Q: The target is an NADP-dependent oxidoreductase domain-containing protein from Oesophagostomum dentatum: MWSKIRTSLSINETELTAVLNAALDNGYRLIDTAYLYGNEAIIGKTLKDYFKTGKLKREDVFITTKLPPSAHAPEDVEKCVDIQLKALQVDYIDLYLIHAPMPFQVFN

The starting design is an 81-residue minibinder: QSAYERVRGTFDARYRGETVPLTLLVITRPPDASGRRPRILAASAPGIDPDDDYSELELSEAARAFLRRNGVLSAVERIFR

Predicted structure:
């Protein structure tokens, strides 16, 4: 069972960076974010420091993010994934969720 | 076109004592500079709040076989029950 970092509660870059550093330094490894939170670039910059210094490897961190509800078609999934991967500065997402409970054709 | 490949399956899963439908989508990205094609596991379980912990989902054997066939099971098996 992973200890989870919920990133939706952070208001700004300074606060989120501090939360991420404290949690990662204390053994938290699951990052819970979403397209709609607008914070993926901040998370990416913070994680990049851990990866470049060798404190963590990419495979040590589990990234869960979410497709925005505005994505209605299967091709929107590809566009959103590419945007989110670029912001996070990673080449894969560990678990990708639909952020809305309503059915969409994105999985067709 | 050749940019992304998608494989989809819908399976029963157990969540808090109930059977729920779980749709899994494996998205294979275009090759990177080293020629690898990274995979992303997308999941949807209508009726489960996406802000809840999906780690409480217990996957069926069929769902696990699907993930294994598509090369993503070992990456995510520590997440699910």
């Amino acid at each position: 069972m992973w200890s989870k970092i919920r990133t939706s509660l952070s208001i700004n870059e300074t606060e989120l960076t501090a939360v991420l550093n404290a949690a990662l330094d204390n053994g938290y490894r699951l990052i819970d974010t979403a397209y709609l939170y607008g914070n993926e670039a901040i998370i990416g910059k913070t994680l990049k420091d851990y990866f470049k210094t060798g404190k963590l490897k990419r495979e040590d961190v589990f990234i869960t993010t979410k497709l925005p509800p505005s994505a209605h078609a299967p091709e929107d999934v590809e566009k959103c994934v590419d945007i989110q991967l670029k912001a996070l500065q990673v080449d894969y997402i560990d678990l990708y969720l639909i952020h809305a409970p309503m059915p969409f054709q994105v999985f067709n | 076109q050749s940019a992304y490949e998608r494989v989809r399956g819908t399976f029963d899963a157990r969540y808090r004592g109930e059977t729920v439908p779980l749709t899994l989508l494996v998205i294979t990205r275009p090759p990177d500079a080293s020629g690898r094609r990274p995979r992303i596991l997308a999941a949807s379980a209508p009726g489960i709040d996406p802000d809840d912990d999906y780690s409480e989902l217990e996957l069926s054997e069929a769902a696990r076989a699907f993930l294994r066939r598509n090369g993503v099971l070992s990456a995510v098996e520590r997440i699910f029950r």

Where do they meet?

A: The binder's third strand pairs with the target strand carrying Leu95 and Tyr96. Around it lie the target's Phe62, Phe107, Asp91 and a helix bearing Glu78 and Asp82. All structures and binding changes here are computed, and none is confirmed by measurement. Each mutant is compared with the parent, the best design up to that point.

Q: What does R29N+L41I do to the binder?

A: Loop residue Arg29 forms a salt bridge with target Asp82 and lies against Leu85, while third-strand Leu41 packs on target Leu95 and hydrogen-bonds to Tyr96, backbone to backbone. Computed binding goes down, and the mutant has no reliable pose. Asparagine lacks arginine's charge and reach, and isoleucine branches closer to the backbone, so either could be responsible.

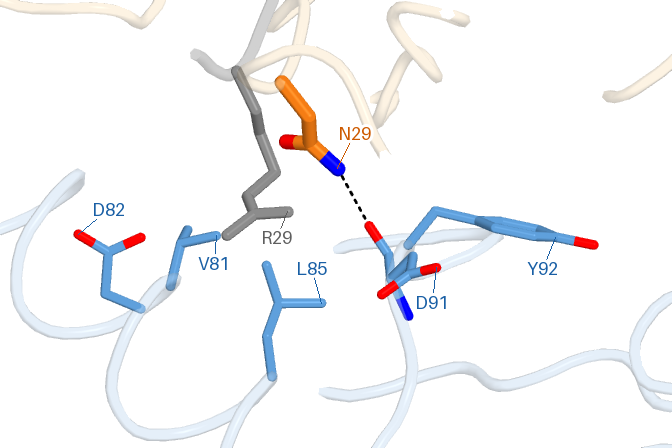
R29N near target Asp82 and Leu85, with the old side chain gray, the new one orange and target residues blue. Here and below, any dashes link polar atoms that lie close in one sampled model; the description keeps to bonds found in a majority of the models.

Q: And Y4R+L25K?

A: The binder's loop residue Tyr4 rests on target Glu78 and Asp82, hydrogen-bonding to the latter, and second-strand Leu25 touches target Phe107. The modelled interaction gets weaker, with the binder's placement uncertain. Arginine might suit those acids, but the pair gives up an aromatic ring and a hydrophobic contact.

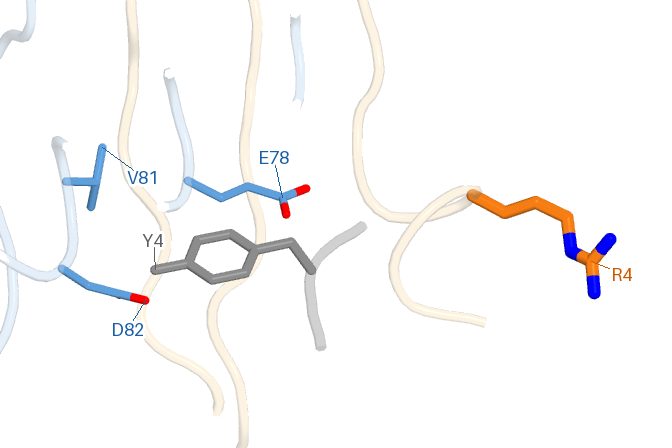
Y4R overlaid on the parent's pose, near target Glu78, Val81 and Asp82.

Q: How does Y54L fare?

A: Tyr54, in a binder loop, packs against target Leu97. The substitution is computed to be unfavorable, and no dependable pose emerges. Leucine is hydrophobic too, so the ring's size or shape may matter.

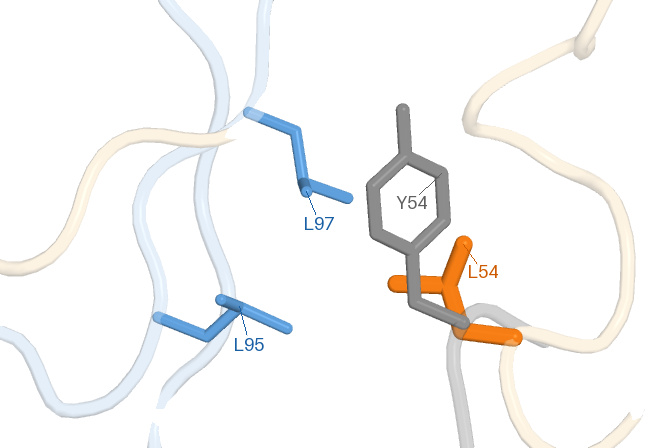
Y54L beside target Leu95 and Leu97.

Q: What about I27D+D51L?

A: The binder's second-strand Ile27 grazes target Val77. Its loop residue Asp51 forms a salt bridge with target Lys66 and hydrogen bonds with Tyr37 and, through the backbone, Arg6. This mutant is expected to be a much weaker binder and cannot be placed with confidence. Leucine cannot keep the polar side-chain contacts, and aspartate puts charge near a nonpolar patch; both may contribute.

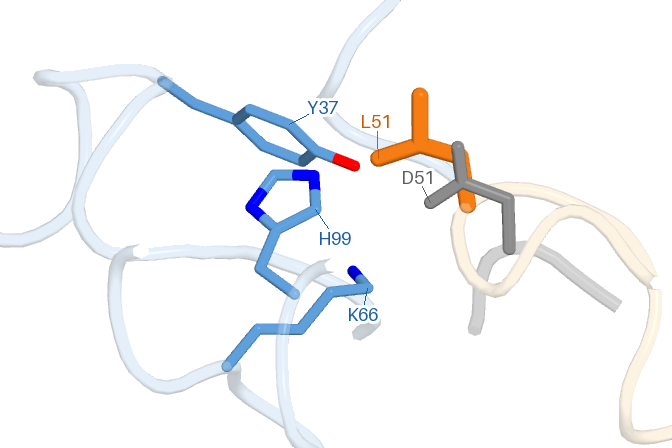
D51L among target Tyr37, Lys66 and His99.

Q: What happens with R81K?

A: Arg81 ends the binder and makes no lasting target contact. Computed binding is essentially unchanged, and lysine finds no partner either. Elsewhere, binder Ser2 and Asp51 gain hydrogen bonds to target Glu78 and His99, while binder Arg36 loses its salt bridge to Asp91. The parent stays.

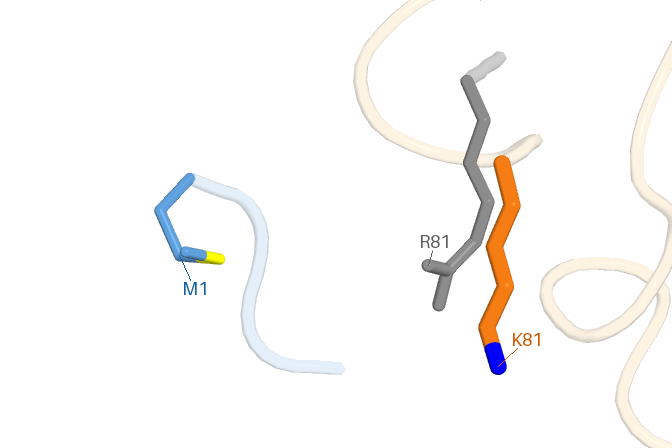
R81K near target Met1.

Q: And I40L+L41M?

A: Both are in the binder's pairing strand, where Ile40 packs on target Val81, Ile93 and Tyr96, and Leu41 on Leu95. The modelled interaction weakens, leaving the pose in doubt. Both replacements are hydrophobic, which suggests that shape matters at one or both positions.

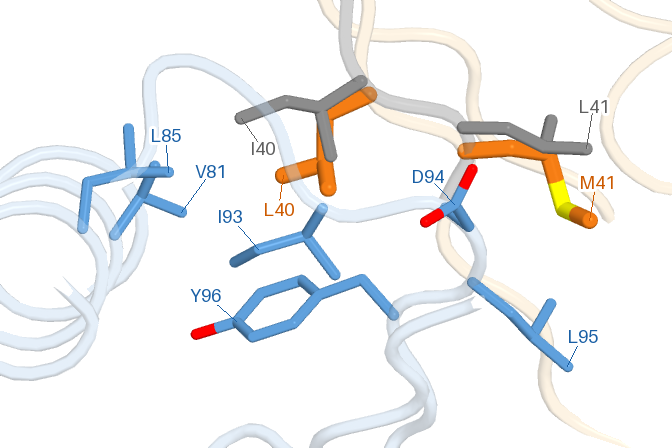
I40L+L41M facing target Val81, Ile93, Leu95 and Tyr96.

Q: What does Y4F+A75V do?

A: Binder Tyr4 has its hydrogen bond to target Asp82, and Ala75, in the second helix, only brushes target Phe62. Computed binding falls. Phe4 lies on target Glu78 and Val81 without that bond, and Val75 packs on Phe62 and Asp94. Binder Arg8 also loses its hydrogen bond to target Phe107's backbone, and Arg36 its bridge to Asp91. The lost polar contacts may outweigh the added packing, though neither substitution is isolated.

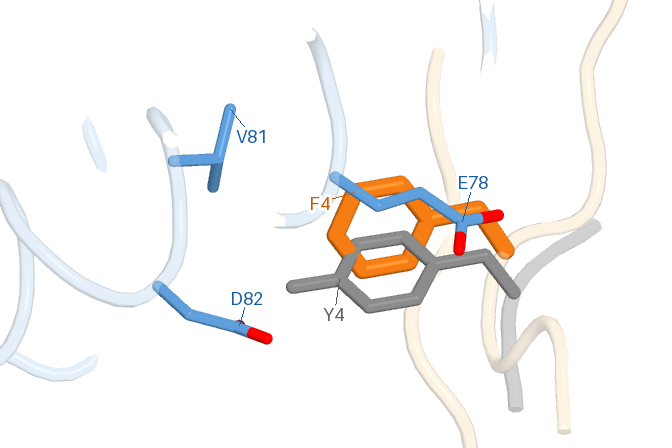
Y4F beside target Glu78, Val81 and Asp82.

Q: What about L24R?

A: Leu24, in the binder's second strand, hardly reaches target Phe107. The substitution is computed to be strongly unfavorable, with no trustworthy pose. So slight a contact does not explain this; perhaps the leucine supports the binder's own fold.

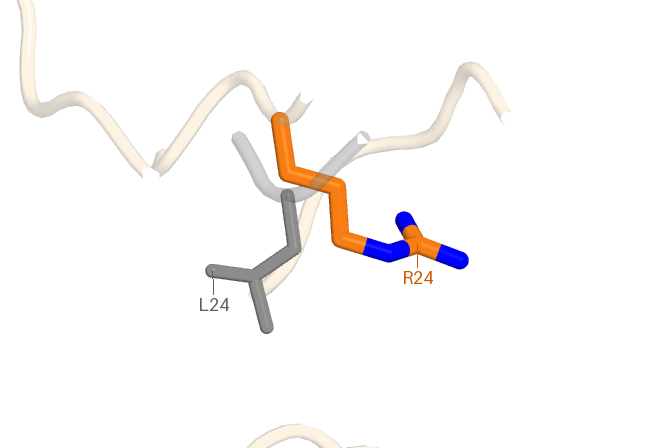
L24R, with no target residue close enough to draw.

Q: How does V76T fare?

A: Val76, in the binder's second helix, makes glancing contact with target Asp94. Computed binding goes up, and this mutant becomes the parent. Thr76 hydrogen-bonds to the backbone of Asp94 and packs on Phe62, while binder Pro50 gains contact with target Ile98. Threonine probably helps by adding a hydroxyl while keeping valine's shape.

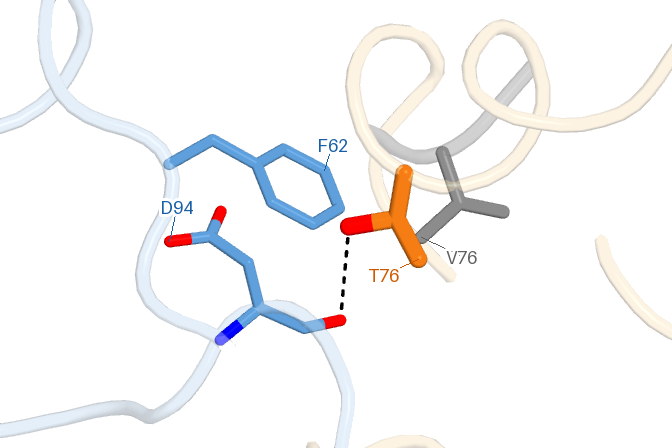
V76T beside target Phe62 and Asp94.

Q: And A42R?

A: Ala42, in the binder's pairing strand, sits against target Tyr96 and Phe107. The mutant is expected to be a weaker binder. Arg42 touches Tyr96 and Ile98, but Phe107 loses its contacts with this position and with binder Arg8 and Thr23. The long side chain likely crowds that target loop away.

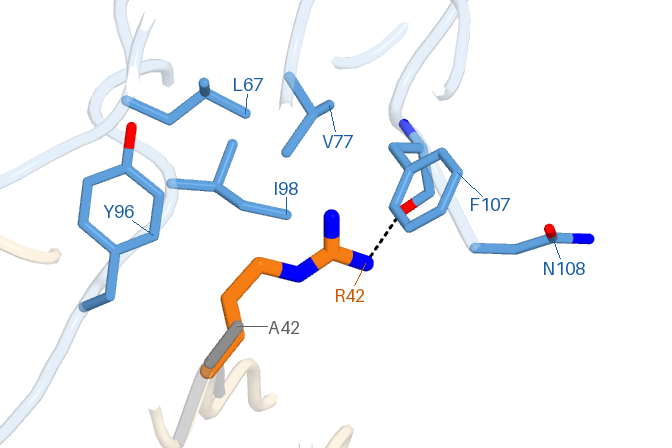
A42R among target Tyr96, Ile98 and Phe107.

Q: What happens with I79Y?

A: Ile79, in the binder's second helix, packs on target Leu30 and Phe62. The modelled interaction gets stronger, so I79Y joins V76T in the parent. Tyr79 keeps those contacts and reaches target Leu95. Its ring seems to cover this hydrophobic patch more fully, although packing is lost between binder Arg6, Pro50 and Thr76 and target Pro74, Ile98 and Phe62, respectively.

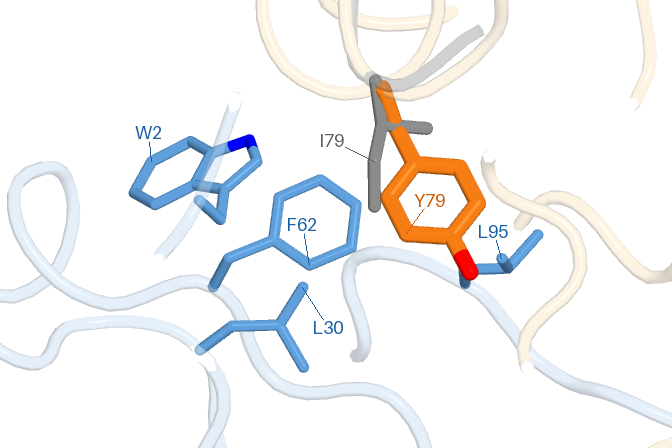
I79Y among target Leu30, Phe62 and Leu95.

Q: What does S44G do?

A: Ser44, in the binder's third strand, lies against target Ile98 and Phe107. Computed binding stays about level, and the parent is retained. Glycine scarcely touches either residue, suggesting that the serine's packing adds little.

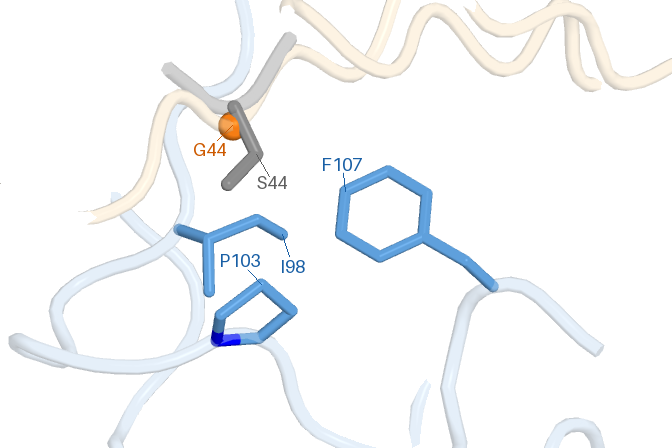
S44G near target Ile98 and Phe107.

Q: What about P38R+A75S?

A: The binder's loop residue Pro38 rests on target Asp91, and Ala75 skims target Trp2 and Phe62. The pair is computed to be favorable and is carried forward. Arg38 forms a salt bridge with Asp91 and packs on it and Tyr92, while Ser75 only grazes Phe62 and Asp94. The charge pairing is a plausible cause, but neither substitution appears alone.

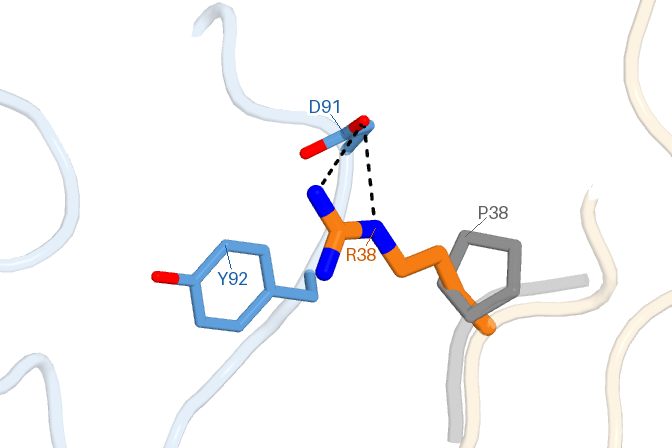
P38R beside target Asp91 and Tyr92.

Q: And G9R?

A: Gly9, in the binder's first strand, has no persistent target contact. The modelled interaction is much the same, so the parent stands. Arginine likewise engages nothing, presumably being too far from the target.

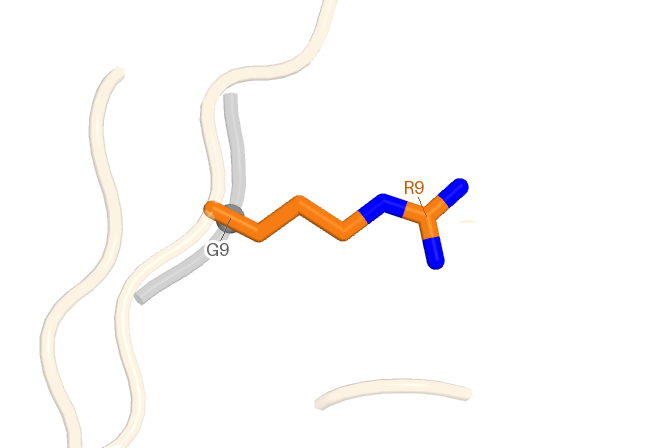
G9R, with no target residue within drawing range.

Q: How does I40L+L41E fare?

A: In this parent, binder Ile40 packs on target Ile93 and Tyr96, and Leu41 on Leu95. Computed binding drops sharply. Leu40 shifts to target Val81, and Glu41 keeps the backbone bond to Tyr96 but loses Leu95. Binder Arg38 leaves target Tyr92, while Leu25 and Ser75 gain packing on Phe104 and Phe62. A charge on this hydrophobic surface is probably costly, but I40L, shared with the earlier methionine mutant, may also hurt.

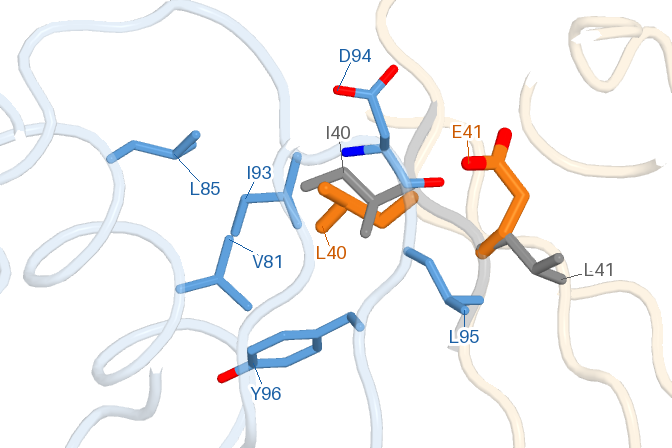
I40L+L41E facing target Val81, Ile93, Leu95 and Tyr96.

Q: What does S44G do in this parent?

A: Binder Ser44 now packs only on target Ile98. Computed binding again holds steady, and serine is kept. Gly44 just brushes Ile98, and binder Pro50 picks up target Ala100. This side chain still seems dispensable.

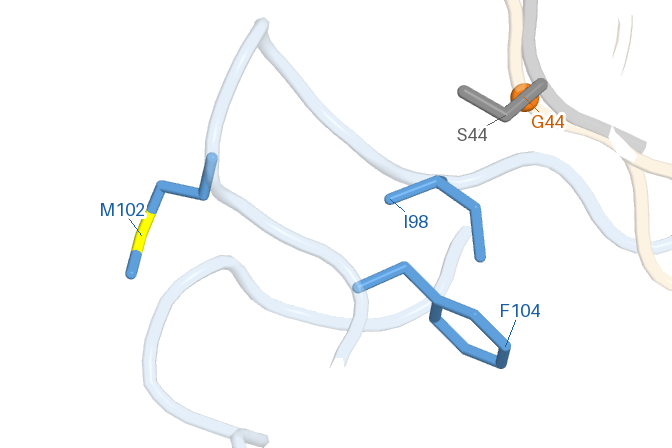
S44G near target Ile98, Met102 and Phe104.

Q: Which design is best overall?

A: The one carrying P38R+A75S+V76T+I79Y, which has a confidently modelled interface and is expected to be a much stronger binder than the start: QSAYERVRGTFDARYRGETVPLTLLVITRPPDASGRRRRILAASAPGIDPDDDYSELELSEAARAFLRRNGVLSSTERYFR

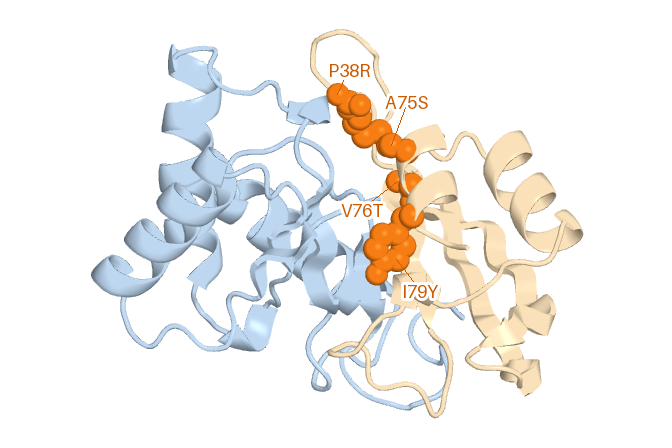
The final complex, with the target pale blue, the binder pale orange and side chains that differ from the start as orange spheres.

Q: What does this target want from a binder?

A: The predictions favor a strand paired with target Tyr96 and Ile98, keeping binder Ile40, Leu41 and a small residue at 42. Alongside it, they favor the binder's Tyr79 over the target's Leu30, Phe62 and Leu95, its Thr76 bonded to the backbone of target Asp94, and its Tyr54 on target Leu97.

Around the edges, the preferred design matches polar partners: binder Tyr4 and Arg29 with target Asp82, Arg38 with target Asp91, and Asp51 with target Lys66 and Tyr37. That evidence comes from paired substitutions, so it is less certain.

Binder positions 9, 44 and 81 tolerate the replacements tried. The predictions argue against arginine at 24 or 42, shrinking the ring at 54, and reshaping or charging the hydrophobic pair at 40 and 41.